# Interface mutations in a minibinder against SpoIIE

An isoleucine on a helix of the target, stage II sporulation protein E (SpoIIE), formed the nonpolar center of a site bordered by glutamates, histidines and tyrosines.

Target sequence: MDMNLATGLEHASLVRPCSGEYVSGDAVVSRDLEQGLFVAIVDVLGHGPEAHELTHIIEAYLGRYGSADVHGVMTRLHQHLRGTRGAAVGLCSIDAESGRVDYAGIGNTVMRRFGETETRLVSHDGVLGHNMRTPHPQTLQLAHGDMLVLYTDGVSDRFTAQDYPGVLRHPPSEVAKNIVQRFGKSHDDAACIAVRYHA

Starting binder sequence: QEPERELDEYRERFRRDFSGSKNPEIQELIRAFDSRDAEGTASIAYRLLYAPDDDGNPELFDLLLKLYFLARAILEEERRQ

Co-folded model of the target and the binder:
Amino acid sequence: MDMNLATGLEHASLVRPCSGEYVSGDAVVSRDLEQGLFVAIVDVLGHGPEAHELTHIIEAYLGRYGSADVHGVMTRLHQHLRGTRGAAVGLCSIDAESGRVDYAGIGNTVMRRFGETETRLVSHDGVLGHNMRTPHPQTLQLAHGDMLVLYTDGVSDRFTAQDYPGVLRHPPSEVAKNIVQRFGKSHDDAACIAVRYHA
Amino acid sequence: QEPERELDEYRERFRRDFSGSKNPEIQELIRAFDSRDAEGTASIAYRLLYAPDDDGNPELFDLLLKLYFLARAILEEERRQ
Repeated sequence: MDMNLATGLEHASLVRPCSGEYVSGDAVVSRDLEQGLFVAIVDVLGHGPEAHELTHIIEAYLGRYGSADVHGVMTRLHQHLRGTRGAAVGLCSIDAESGRVDYAGIGNTVMRRFGETETRLVSHDGVLGHNMRTPHPQTLQLAHGDMLVLYTDGVSDRFTAQDYPGVLRHPPSEVAKNIVQRFGKSHDDAACIAVRYHA
Repeated sequence: QEPERELDEYRERFRRDFSGSKNPEIQELIRAFDSRDAEGTASIAYRLLYAPDDDGNPELFDLLLKLYFLARAILEEERRQ
């Protein structure tokens, strides 16, 4: 479990390989920003050692260059990935002072907010590195105590807060674990990051 | 075509800036440039990026990333043919 104590953004992630495998082709990145948090979720197309290698390099890139300008980060990563296998990627920047979230996604990544109401932001169709329309960042607003969750397509998108009533009570480490364990597809790699906002 | 030309540009920049390095893996990478070995370029750059004994040199990191991504693009095109 990771905690950004300077910004009041408590977060944790879980990455789980598909059944019978020892390494995941999915990745989660978090990077502290001066006034917030950058998070990313990555799913490189295909499988095997070369796909895992590319996943690790994208993870290193995003850990170094992730920023509040999620559109710019996505565009530059797209250019780097030209001609490679490509990836599905979701990028999120959270401003701790305001609670504003900017999201950009290509492929099958998902972002959800749980609070008094539920919000779901979807990725644009495409494969980063191959075909991408210029993404326009989507935004949402966090209120104190809200839980923000990002995951790859190894997690079923058909659950609601009613299917996991503890989503607002449990710490992010428990939330990420339960989402993957309860709603993860056993035959896919799965990855989830959960972020609790403390206004 | 464009990835090959771009990769050659980054190879020359890397050689100019790092040919004096005492790190044997950096010298191995430079030797891979002479044979235009895209697989060797990608493999060695990956090792330098992901299991680094590096001192956080941002210029080295950026050049290794460019070398890696361009070499991987070339290898992926070769695989599809």

The 81-residue binder met this residue, Ile57, with its third and fourth helices. All structures and binding changes were computed, and none was measured in the laboratory. Each mutant was made from, and compared with, the best design so far, called the reference.

## The start of helix 4

P58E replaced binder Pro58, which only grazed target Arg64. When the mutation was modeled, the complex was stabilized, and this mutant became the reference. The binder shifted, and its Glu58 formed a salt bridge with target Arg76, hydrogen-bonded to Tyr61 and His80, and lay against Tyr61 and Tyr65. These polar bonds, unavailable to proline, probably explained the gain.

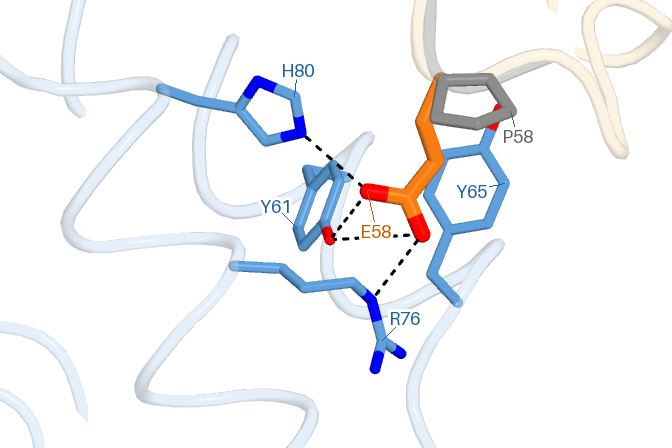
P58E with the old binder laid onto the new pose, showing the old side chain in gray, the new in orange, and target Tyr61, Tyr65, Arg76 and His80 in blue. Dashes in these pictures mark polar contacts in a single prediction; the description keeps to bonds found in a majority of the models.

## The binding face of helices 3 and 4

Y46E replaced binder Tyr46 in helix 3, which rested on target Glu53 and Ile57 and hydrogen-bonded to His56. In the prediction, the mutant seemed to bind far less strongly than the reference. Glu46 lost those contacts and sat near target Glu53, suggesting that charge repulsion compounded the loss of the ring.

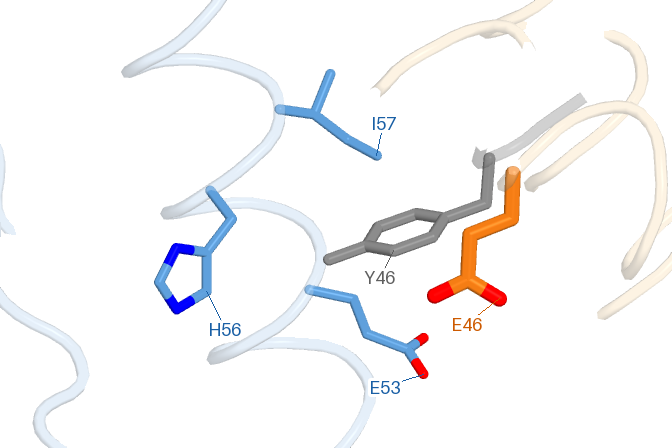
Y46E beside target Glu53, His56 and Ile57.

F61L changed binder Phe61 in helix 4, which nestled against target Ile57, Tyr61 and His80. Predicted binding moved sharply downward. The mutant could not be placed reliably, so no contacts explained the result, but nonpolar character alone was apparently insufficient here.

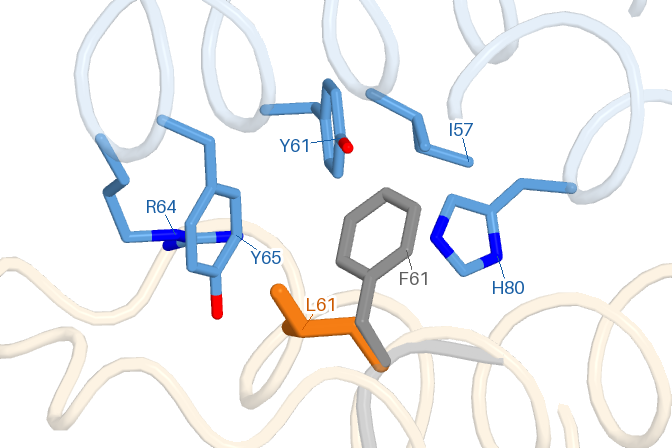
F61L laid onto the earlier pose, with target Ile57, Tyr61 and His80.

K66E reversed the charge of binder Lys66, a helix 4 residue hydrogen-bonded to the backbone of target His80. Computationally, the mutant bound unfavorably compared with the reference. Glu66 made its own hydrogen bond to His80, but binder Glu58 lost target Tyr61, and binder Asn57 lost its backbone bond to target Tyr65. These losses may have outweighed new packing by binder Phe61 and Leu65.

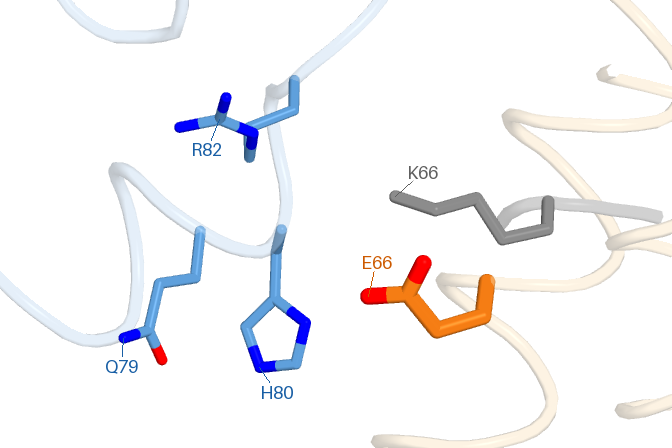
K66E beside target Gln79, His80 and Arg82.

Y46F removed the hydroxyl through which binder Tyr46 bonded to target His56. The mutation was predicted to disfavor complex formation. The ring still lay on target Glu53 and Ile57 and no other contact changed, pointing to the missing hydrogen bond as the cause.

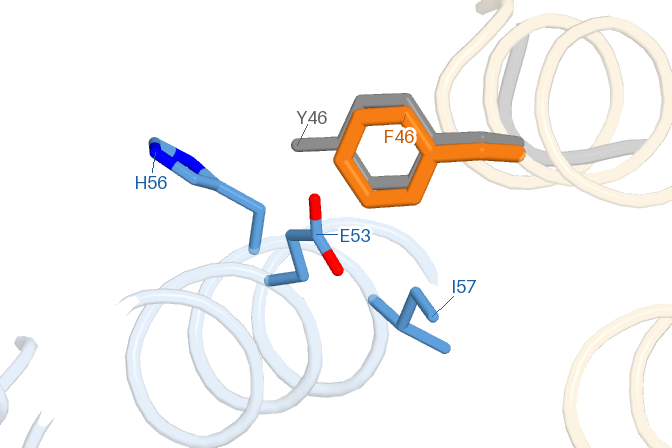
Y46F beside target Glu53, His56 and Ile57.

## Along helix 4

F61P put proline in place of the binder ring that touched target Ile57, Tyr61 and His80. Relative to the reference, the modeled interaction was much weaker. No dependable arrangement emerged; proline presumably could not fill the ring's space and may also have distorted the helix.

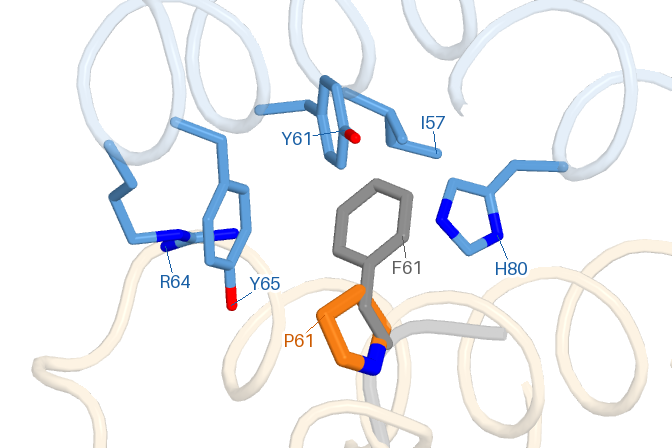
F61P laid onto the earlier pose, with target Ile57, Tyr61 and His80.

F61E substituted glutamate for the same phenylalanine. When it was modeled, the complex was greatly destabilized. The binder's position became uncertain, plausibly because covering target Ile57 with a charged group would cost hydration without restoring the packing.

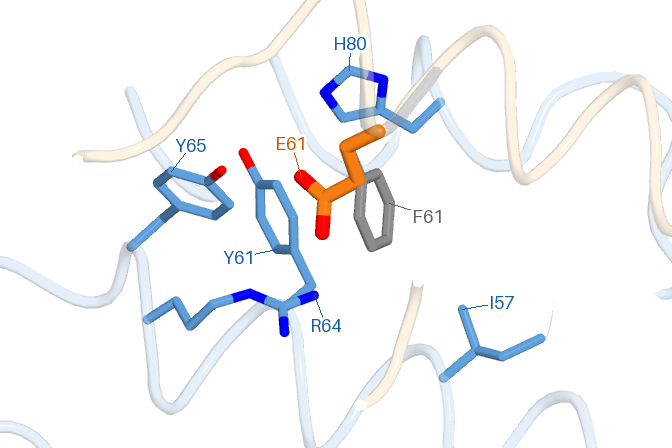
F61E laid onto the earlier pose, with target Ile57, Tyr61 and His80.

E76A removed the charge of binder Glu76, which lay farther along helix 4 near the like-charged target Glu50. The mutant appeared in the model to bind about as strongly as the reference and was not retained. Ala76 made no lasting contact, and binder Tyr50 lost touch with target Ala60. Any repulsion at this edge was probably minor.

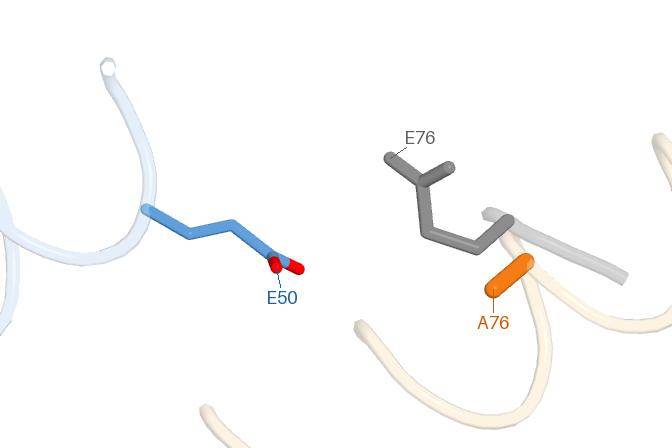
E76A beside target Glu50.

F61D placed a short acidic side chain where binder Phe61 met target Ile57, Tyr61 and His80. The direction of predicted binding was steeply downward. Asp61 formed a salt bridge with target Arg64 and a hydrogen bond to Tyr65, and binder Asp54 also paired with Arg64. However, binder Glu58 and Lys66 lost their bonds to target His80. The new polar contacts evidently did not compensate for these bonds and the ring.

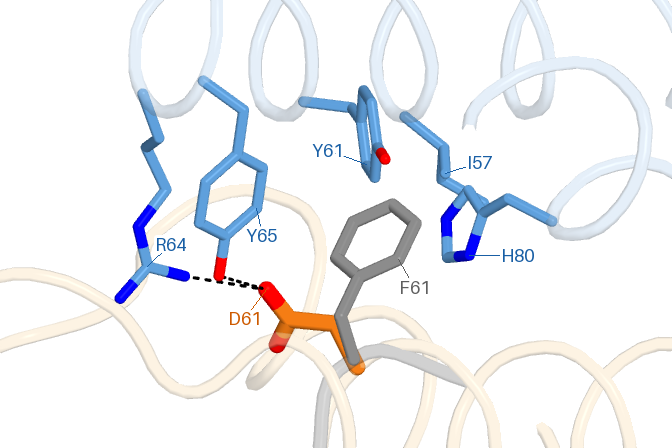
F61D beside target Ile57, Tyr61, Arg64, Tyr65 and His80.

Y68D replaced binder Tyr68, which lay against target Glu53 and Ile57 and hydrogen-bonded to the former. Computationally, the mutant bound very unfavorably compared with the reference. No trustworthy placement was found; aspartate probably gave up the packing while bringing negative charge toward target Glu53.

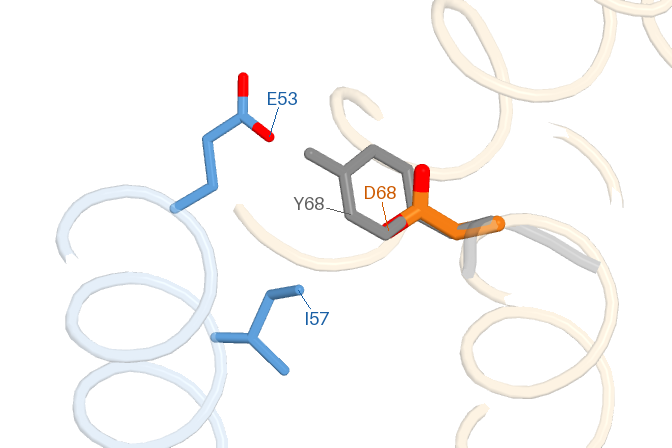
Y68D with target Glu53 and Ile57.

## Opposite target Ile57 and Tyr61

L49E altered binder Leu49 in helix 3, whose only partner was target Ile57. The mutation was predicted to strongly disfavor complex formation. The geometry was left unresolved, consistent with a carboxylate being poorly suited to this nonpolar contact.

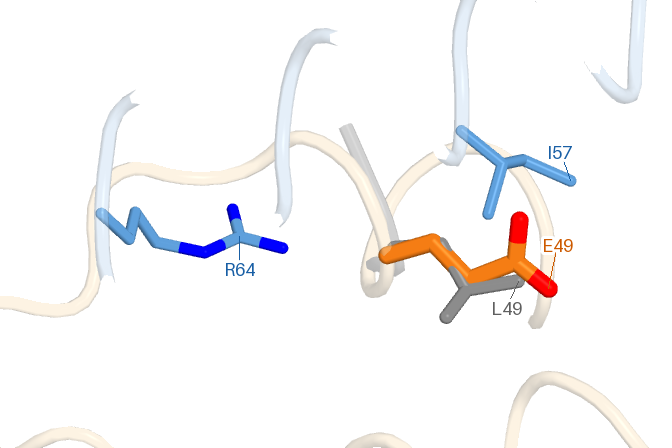
L49E laid onto the earlier pose, with target Ile57 and Arg64.

F61H exchanged the binder's phenyl ring at target Ile57, Tyr61 and His80 for an imidazole. Relative to the reference, the computed interaction was far weaker. The model settled on no clear binding mode, suggesting that a smaller, more polar ring could not stand in for phenylalanine.

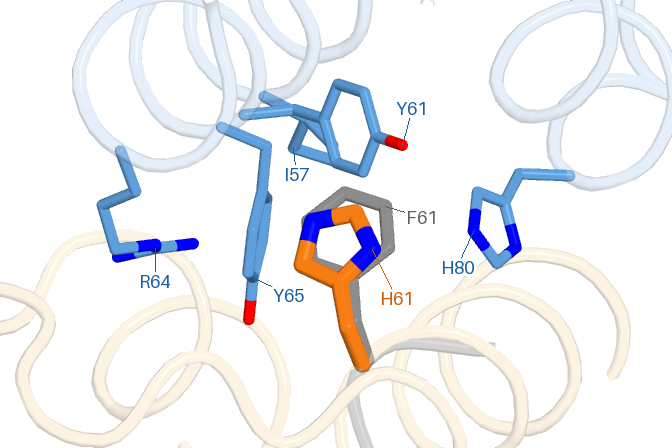
F61H laid onto the earlier pose, with target Ile57, Tyr61 and His80.

E58Y replaced binder Glu58, which engaged target Tyr61, Tyr65, Arg76 and His80. When the mutation was modeled, the complex was destabilized, so glutamate was kept. The binder shifted, leaving Tyr58 against target Arg64 alone and drawing binder Phe61 off target Ile57. The glutamate's polar bonds thus seemed to set the binder's orientation.

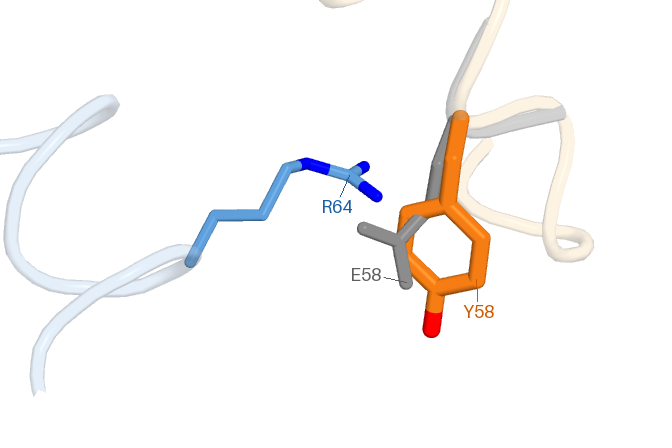
E58Y with the old binder laid onto the new pose, beside target Arg64.

## Opposite target Glu53 and His56

Y68W enlarged the ring of binder Tyr68, which contacted target Glu53 and Ile57. In the prediction, the mutant seemed to bind far more strongly than the reference, and it became the new reference. Trp68 kept both contacts, including the hydrogen bond to Glu53, and also reached target Glu50 and Leu54. Binder Phe69 moved from target Leu54 and Ile57 to Gly83, and binder Tyr46 gained packing against target His56. The indole probably helped by covering more of the target helix while still offering a hydrogen-bond donor.

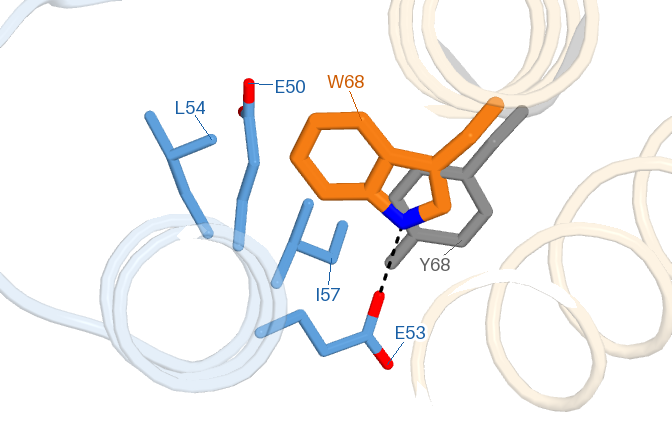
Y68W beside target Glu50, Glu53, Leu54 and Ile57.

Y50T shortened binder Tyr50 in helix 3, which leaned on target His56. Predicted binding moved upward, and the mutation was retained. Thr50 touched both target His56 and Ile57, and the backbone of binder Ala51 gained a hydrogen bond to target Arg64. The compact side chain may have let this end of the helix settle closer.

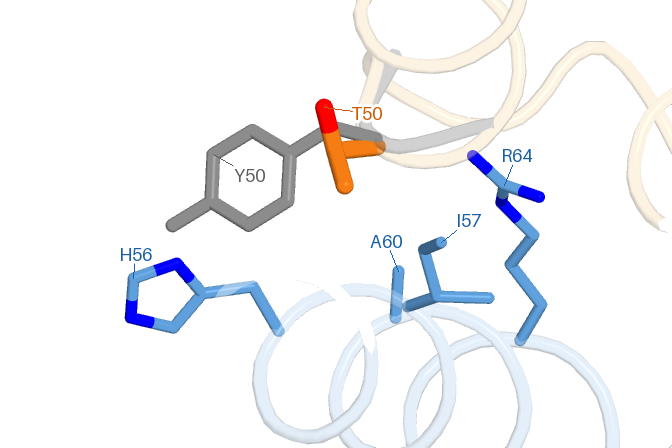
Y50T beside target His56, Ile57, Ala60 and Arg64.

## The whole interface

The best design combined P58E, Y68W and Y50T and was predicted to bind far better than the starting binder.

Final binder sequence: QEPERELDEYRERFRRDFSGSKNPEIQELIRAFDSRDAEGTASIAYRLLTAPDDDGNEELFDLLLKLWFLARAILEEERRQ

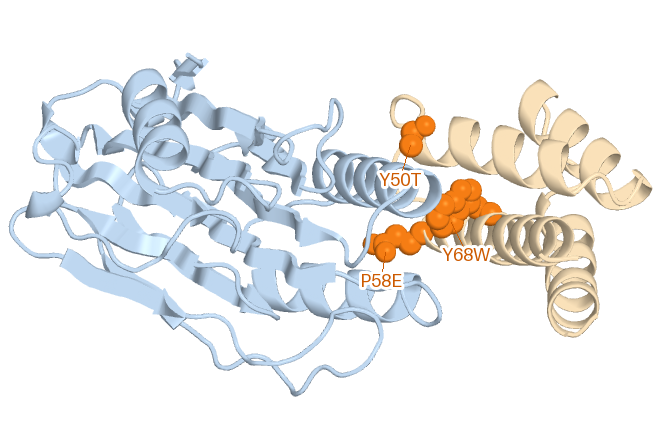
The final complex, with the target in pale blue, the binder in pale orange and the mutated side chains as orange spheres.

The predictions favored a binder that enclosed target Ile57 in nonpolar surface: leucine at binder position 49, phenylalanine at 61, tryptophan at 68 and a compact threonine at 50. Around this core, they favored tyrosine at 46, bonded to target His56; glutamate at 58, bonded to target Tyr61, Arg76 and His80; and lysine over glutamate at 66. Position 76 accepted glutamate or alanine. They disfavored acidic side chains at binder positions 46, 49, 61 and 68, loss of the hydroxyl at 46, tyrosine at 58, and every tested replacement for Phe61.